The starting design is a nanobody (VHH) set against a barstar family protein from an uncultured Friedmanniella species, possibly just one domain of that protein. All structures and binding outcomes here are computed predictions, not laboratory measurements.

Target sequence: MAGEEPGADGLTWLEPDQLGEALALWRAEHPEGTVLELRGERAADRSAFFDEAATAWSLPSWFGRNWDALYDALNDLSWLDRPACLLVVHRADRLLRDSPEQREVLLRVLADASRRWADNPGPGTFTTLLVTDGDTAGG

Starting nanobody: DVQLQASGGGSVQAGGSLRLSCVASQNISNFRGIGWYRQVPGSQRERVALIYKGRTDYAGSVEGRFTISRDNAKNSIYLQMNNLKPEDSAVYYCRAAGRDYYWGQGTQVTVSS

Co-folded model of the target and the binder:
């Protein structure tokens, strides 16, 4: 069955009830780290994504609104005031849902950035948690 | 470890100017994120000026009045503050970031109306 989203290096897919423990573990390991959030339901296309990201991540006002600029920034992170970064994308199944090609590009950017930080360890890190937009309360 | 020492604060009348300096204990030329922040007691620290990858960005409340710069030969970061307003009164902190992040100790700026 091919119904589940495949994991990619540097990306972790969670159901909403798993987020609390994942956040707690990450904060214990990075007590001075930065948690960035992105609401996938508010980022349905490329323009909406960059609007949401610019505010939520405090990007510089001159920031280029394109994937190459984003990738370069995620390999740097030095505009942030803390050394480690966790990105939490809420309702990730809604992220760029109106622009499927752009969604594929963004996921690759996030995964590639995570791998580059992992390959060159130091005090800075970049990790992405993608929280699915599903009914998981019943279980 | 890099230590940052901010100075140049003081009291000034509204409309006046101050220049803050921040001297690093080591070479900071490779630090790509250089900033000035301010904090009023009981509030969150606010970024007022940034140099990131050689380009500047300012908070809207200070744009046109404040200028951030750096002098890599002197391992120093500066904030020129012109046309100061009482709302600019705060403790100002410098910050240098690359792979590592460092904060200076604050310097008080007080602007009288």
């Amino acid at each position: 069955m091919a119904g589940e989203e495949p994991g990619a290096d540097g990306l972790t897919w969670l159901e909403p009830d798993q987020l609390g423990e994942a956040l707690a573990l990450w904060r214990a390991e990075h007590p001075e780290g930065t948690v960035l959030e992105l609401r996938g339901e508010r980022a349905a296309d490329r323009s909406a994504f960059f609007d949401e990201a610019a505010t939520a991540w405090s990007l510089p006002s001159w920031f280029g609104r394109n994937w190459d600029a984003l990738y370069d920034a995620l390999n740097d992170l030095s505009w942030l005031d803390r050394p480690a970064c966790l990105l939490v994308v809420h309702r990730a199944d809604r992220l760029l849902r109106d622009s499927p090609e752009q969604r594929e590009v963004l996921l690759r950017v996030l995964a590639d950035a995570s791998r580059r930080w992992a390959d060159n360890p130091g005090p800075g890190t970049f990790t992405t948690l993608l929280v699915t937009d599903g009914d998981t309360a019943g279980g | 470890d890099v230590q940052l020492q901010a100075s140049g604060g003081g009291s000034v009348q509204a409309g006046g100017s101050l220049r803050l300096s921040c001297v690093a204990s080591q070479n900071i030329s490779n630090f790509r994120g250089i900033g000035w922040y301010r904090q009023v007691p009981g509030s969150q620290r606010e970024r007022v000026a940034l140099i990131y990858k050689g380009r500047t960005d300012y908070a809207g409340s200070v744009e046109g009045r404040f200028t951030i710069s750096r002098d890599n030969a002197k391992n120093s970061i500066y904030l020129q503050m012109n046309n100061l307003k009482p709302e600019d009164s705060a403790v100002y902190y410098c910050r240098a970031a690359g792979r590592d992040y460092y904060w200076g100790q604050g310097t008080q700026v007080t602007v009288s109306s």

Numbering runs sequentially along each chain, not by an antibody scheme. The binder's CDR1 and CDR2 meet the target's helical aspartates, D72 and D76, and CDR2 also lies along the target loop from P60 to W62. CDR3 follows a second target loop, L77 to P83, while the binder's framework residues Y37 and W103 rest against target D81.

## Trial 1: K53E

Consider K53E, which is predicted to worsen binding greatly. The binder's K53, in CDR2, forms salt bridges with target D72 and D76. With glutamate there, no reliable pose emerges, probably because a negative charge now faces an acidic patch.

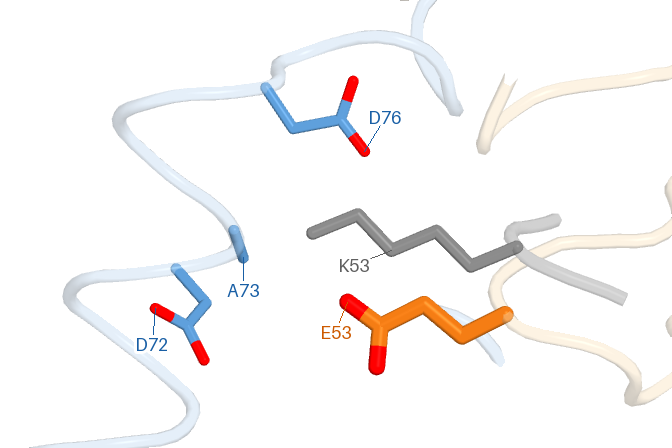
K53E near target D72, A73 and D76, with the old side chain in gray, the new one in orange and target residues in blue. Here and below, any dashes link polar atoms that lie close in one sampled model; the text follows the consensus of the predictions, so the two can differ.

## Trial 2: R99L

If we introduce R99L, the prediction is looser binding. The binder's R99, in CDR3, only grazes the target loop from N120 to G124, yet the leucine variant cannot be placed with confidence. Such light contacts do not explain the loss, though a hydrophobic side chain may be unwelcome at this edge.

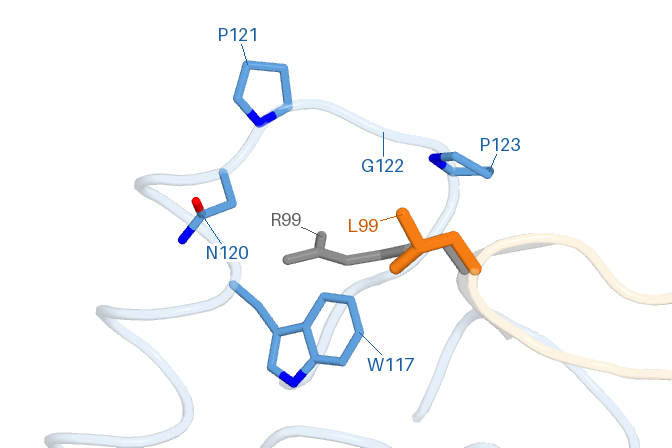
R99L beside target W117 and N120 to P123.

## Trial 3: D57A

D57A leaves the binder's predicted hold far looser than that of the running best. In CDR2, D57 lies against target P60 and S61 and hydrogen bonds to both the backbone and side chain of S61. Alanine's methyl group cannot supply those bonds, which likely explains why no dependable pose remains.

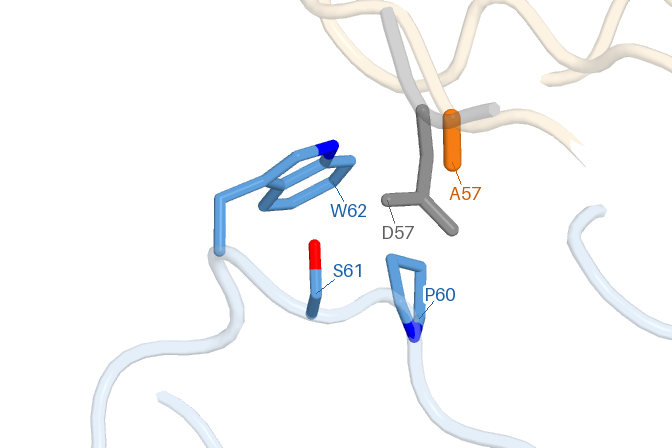
D57A with target P60, S61 and W62.

## Trial 4: T56V

Predicted binding with T56V holds about steady. The binder's T56, in CDR2, hydrogen bonds to target W62 through its backbone, and valine does the same. The threonine hydroxyl appears dispensable, but the swap brings no gain and is not kept.

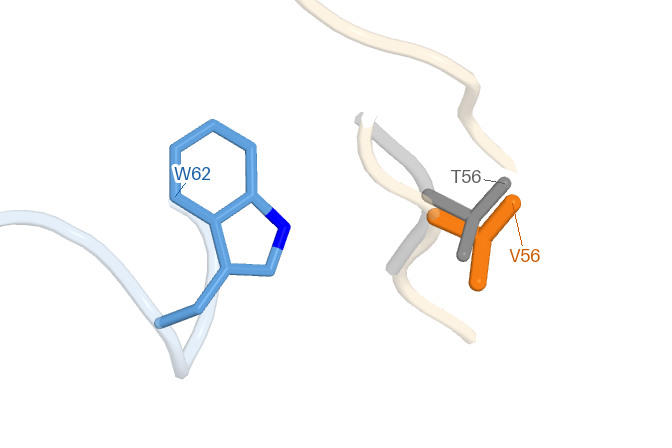
T56V next to target W62.

## Trial 5: R55G

Model output for R55G: severely impaired binding to the target. The binder's R55, in CDR2, leans on target W62, a pairing that suits arginine's long chain and flat, charged tip. The glycine variant has no trustworthy pose, plausibly because it uncovers the ring and makes CDR2 more flexible.

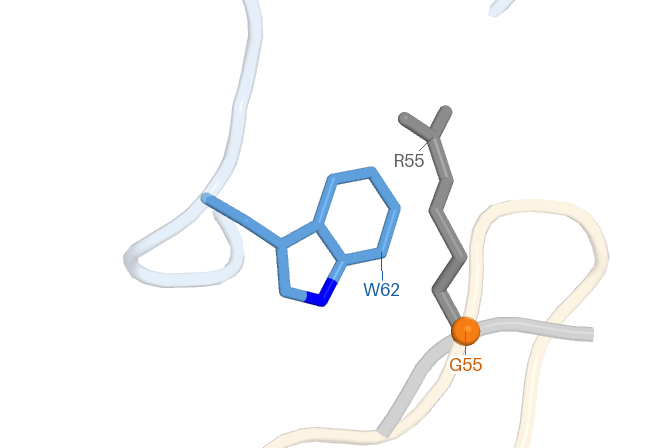
R55G, laid onto the earlier design's pose, with target W62.

## Trial 6: Y101G

Consider Y101G, which is expected to weaken binding sharply. In CDR3, Y101 lies along target L80 to P83 and hydrogen bonds to the backbone of L77 and R82. With glycine the complex becomes uncertain, suggesting that this loop needs a substantial side chain against it.

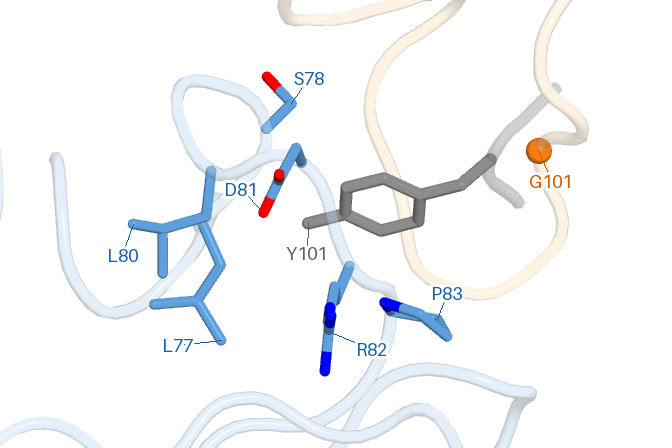
Y101G, laid onto the earlier design's pose, with target L77, S78 and L80 to P83.

## Trial 7: R99S

If we introduce R99S, we see roughly steady predicted binding. Serine brushes only target P123, and elsewhere the binder's K53 loses its close packing with target D76, as does Y101 with target L80. Since serine is tolerated and leucine is not, polarity may matter more here than length or charge. The running best keeps R99.

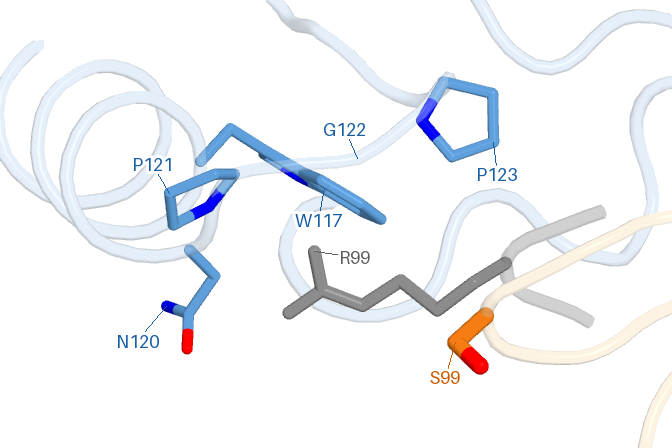
R99S beside target W117 and N120 to P123.

## Trial 8: G33I+L50V+A97P

G33I+L50V+A97P leaves the modelled grip much looser than the running best's. Beforehand, the binder's G33 in CDR1 makes a backbone hydrogen bond to target S78, A97 in CDR3 sits against that serine, and L50 in CDR2 skims target P60 and W79. The variant has no convincing pose. Crowding around S78 is plausible, but no single replacement can be blamed.

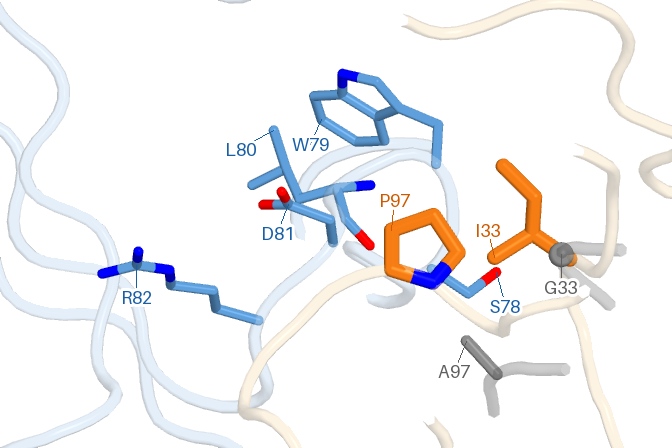
G33I and A97P, laid onto the earlier design's pose, with target S78 to R82.

## Trial 9: G33N

Predicted binding with G33N worsens greatly. Glycine brings the binder's backbone close enough to bond with target S78, whereas asparagine yields no reliable placement. Even a modest polar side chain seems too much, whether for lack of room or because the backbone shape depends on glycine.

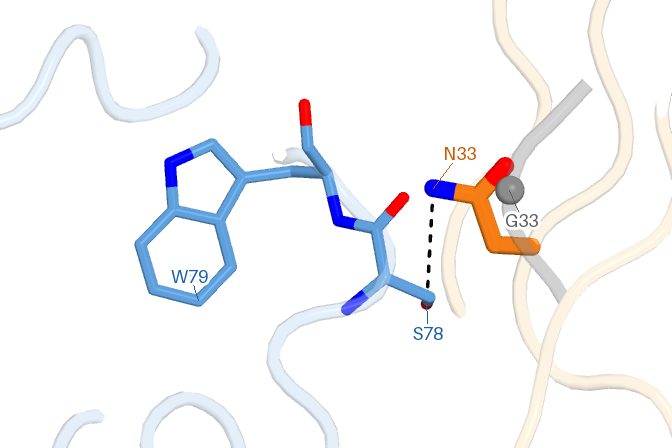
G33N near target S78 and W79.

## Trial 10: G33R+K53R+Y101E

Model output for G33R+K53R+Y101E: heavily impaired binding. K53R preserves the positive charge facing target D72 and D76, but G33R adds bulk beside target S78, and Y101E puts an acid near target D81. The pose is unresolved. Losing glycine could suffice, as trial 9 suggests, so we learn little about the other replacements.

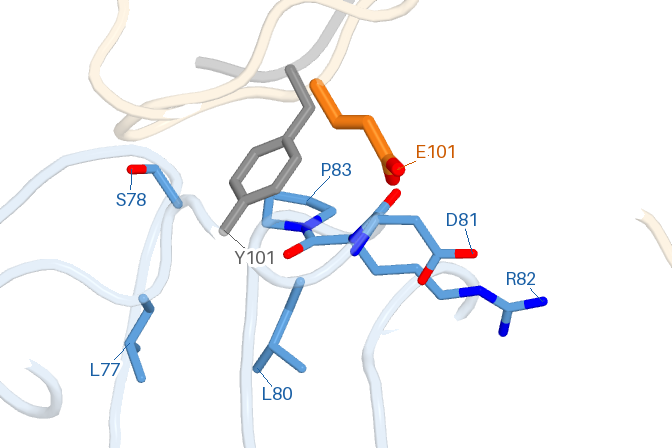
Y101E, laid onto the earlier design's pose, with target L77, S78 and L80 to P83.

## Trial 11: G33L+T56I+A97G

Consider G33L+T56I+A97G, which is predicted to bind far more weakly. The original residues contact target S78 (binder G33 and A97) and W62 (binder T56), and the variant offers no credible pose to compare. The result fits a need for glycine at 33, without telling us the separate effects of T56I or A97G.

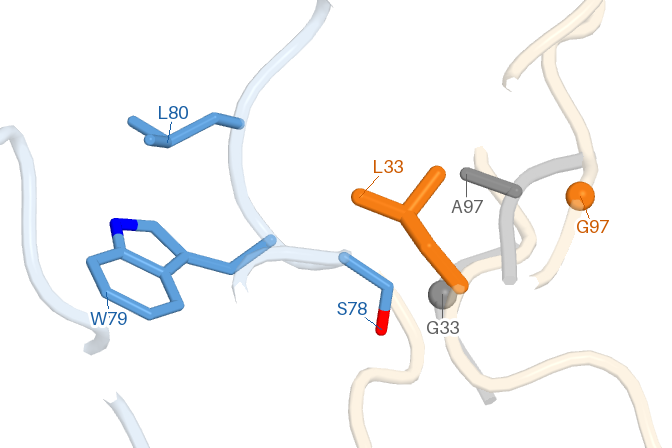
G33L and A97G, laid onto the earlier design's pose, with target S78, W79 and L80.

## Trial 12: R32T

If we introduce R32T, we see tighter predicted binding. In CDR1, R32 lies against target D76 and forms a salt bridge with it. Threonine instead hydrogen bonds to target D76 and S78, while the binder's Y52 gives up its own bond to D76. A short hydroxyl side chain may fit here better than a flexible arginine, even at the cost of a charge pair. This becomes the running best.

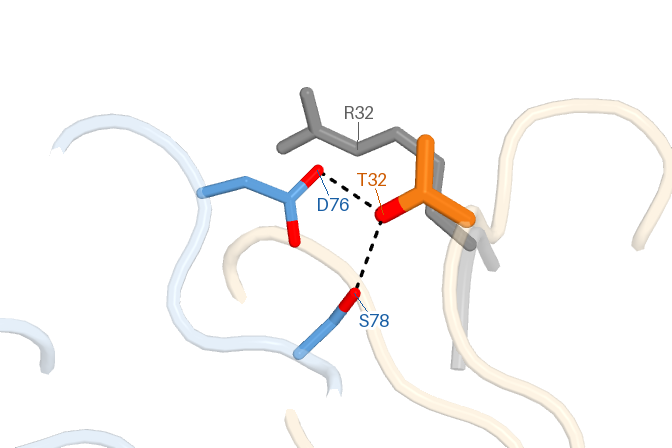
R32T with target D76 and S78.

## Trial 13: T56P

T56P leaves the computed hold tighter than in the running best. The backbone hydrogen bond to target W62 survives, presumably through the carbonyl, since proline has no amide hydrogen. The binder's Y52 also gains contact with target P60. Valine made little difference here, so proline's benefit may come from stiffening CDR2 in a suitable shape. T56P is carried forward with R32T.

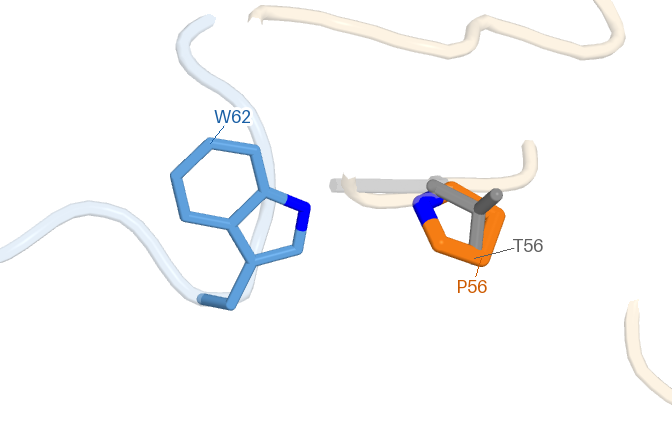
T56P next to target W62.

## Trial 14: R55L+R95V+Y101D

Predicted binding with R55L+R95V+Y101D worsens sharply. In the running best, R55 rests on target W62, R95 in CDR3 hydrogen bonds to the backbone of target S78 and L80, and Y101 to that of L77, L80 and R82. No secure pose is found afterwards. Valine's side chain cannot hydrogen bond, and aspartate may repel target D81, but the individual costs cannot be separated.

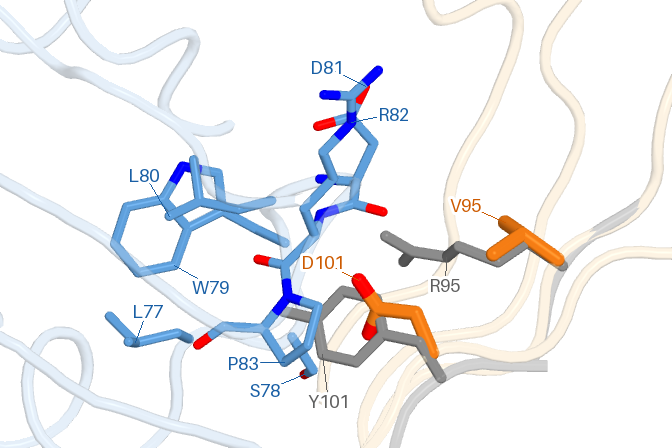
Y101D and R95V, laid onto the earlier design's pose, with target L77 to P83.

## Trial 15: A97G+G98S+Y101R

Model output for A97G+G98S+Y101R: improved binding to the target. All of these lie in CDR3. G97 has less contact with target S78 than alanine had, and S98, like the glycine before it, only skims target D76 and S78.

R101 keeps the hydrogen bonds to the target backbone at L77 and L80 but not R82. It lies against S78 in place of L80, and still covers D81 to P83. Arginine suits backbone carbonyls and acidic surroundings, although this trial alone cannot assign the credit. The whole set joins the running best.

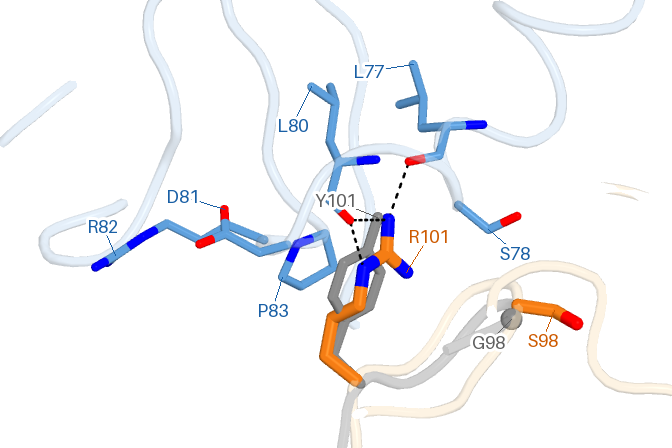
Y101R and G98S with target L77, S78 and L80 to P83.

## Trial 16: R101Y

Consider R101Y, which is predicted to weaken binding greatly. Tyrosine covers target D81 to P83 and bonds to the R82 backbone, but loses arginine's bonds to L77 and L80 and its contact with S78. Elsewhere, the binder's R99 gains a hydrogen bond to the backbone of target N75, and K53 loses its packing against target D76.

This reversal isolates position 101: alongside G97 and S98, arginine is strongly favored, probably for its reach to L77 and L80. Whether those neighbors help remains unknown. R101 stays.

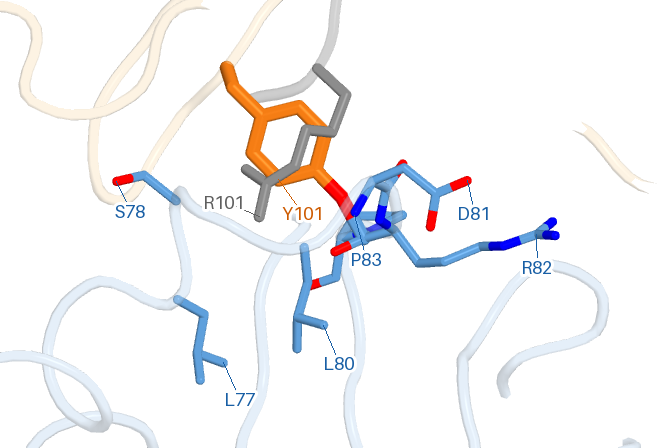
R101Y with target L77, S78 and L80 to P83.

## The overall best design

The best design comes from trial 15 and carries R32T+T56P+A97G+G98S+Y101R. It is predicted to bind far better than the starting nanobody, with a confidently modelled interface.

Final sequence: DVQLQASGGGSVQAGGSLRLSCVASQNISNFTGIGWYRQVPGSQRERVALIYKGRPDYAGSVEGRFTISRDNAKNSIYLQMNNLKPEDSAVYYCRAGSRDRYWGQGTQVTVSS

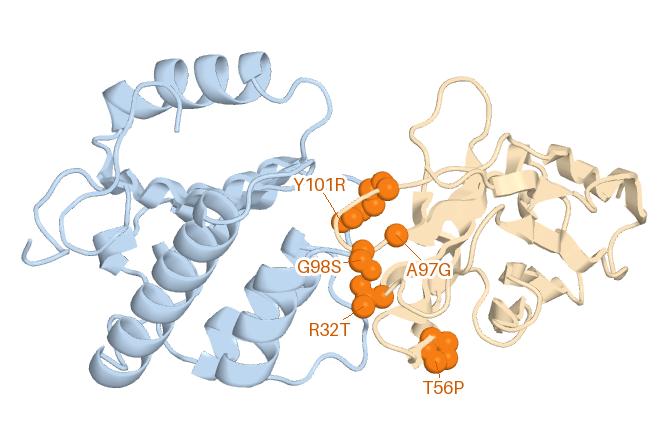
The whole final complex, with the target in pale blue, the binder in pale orange and side chains that differ from the start as orange spheres.

## What this target wants

Along the target's L77 to P83 loop, the predictions favor hydrogen bonds to the backbone, supplied by the binder's R95 and R101. Around target S78, they favor glycine at binder position 33 and a short, polar threonine at 32, which also reaches target D76.

At the target's P60 to W62 loop, they favor D57 bonding to S61, a long side chain such as R55 against W62, and proline at 56. The binder's Y52 spans both loops, though it is never varied. Lysine is preferred to glutamate at 53, even though the final model shows it touching target D76 without the original salt bridges. Position 99, where arginine finally contacts target W117 and N120, appears to prefer a polar residue.

The predictions argue against any side chain at 33, a negative charge at 53, leucine at 99, and stripping the side chains from 55, 57 or 101. Acids at 101 also look unpromising, although they appear only in combination with other replacements.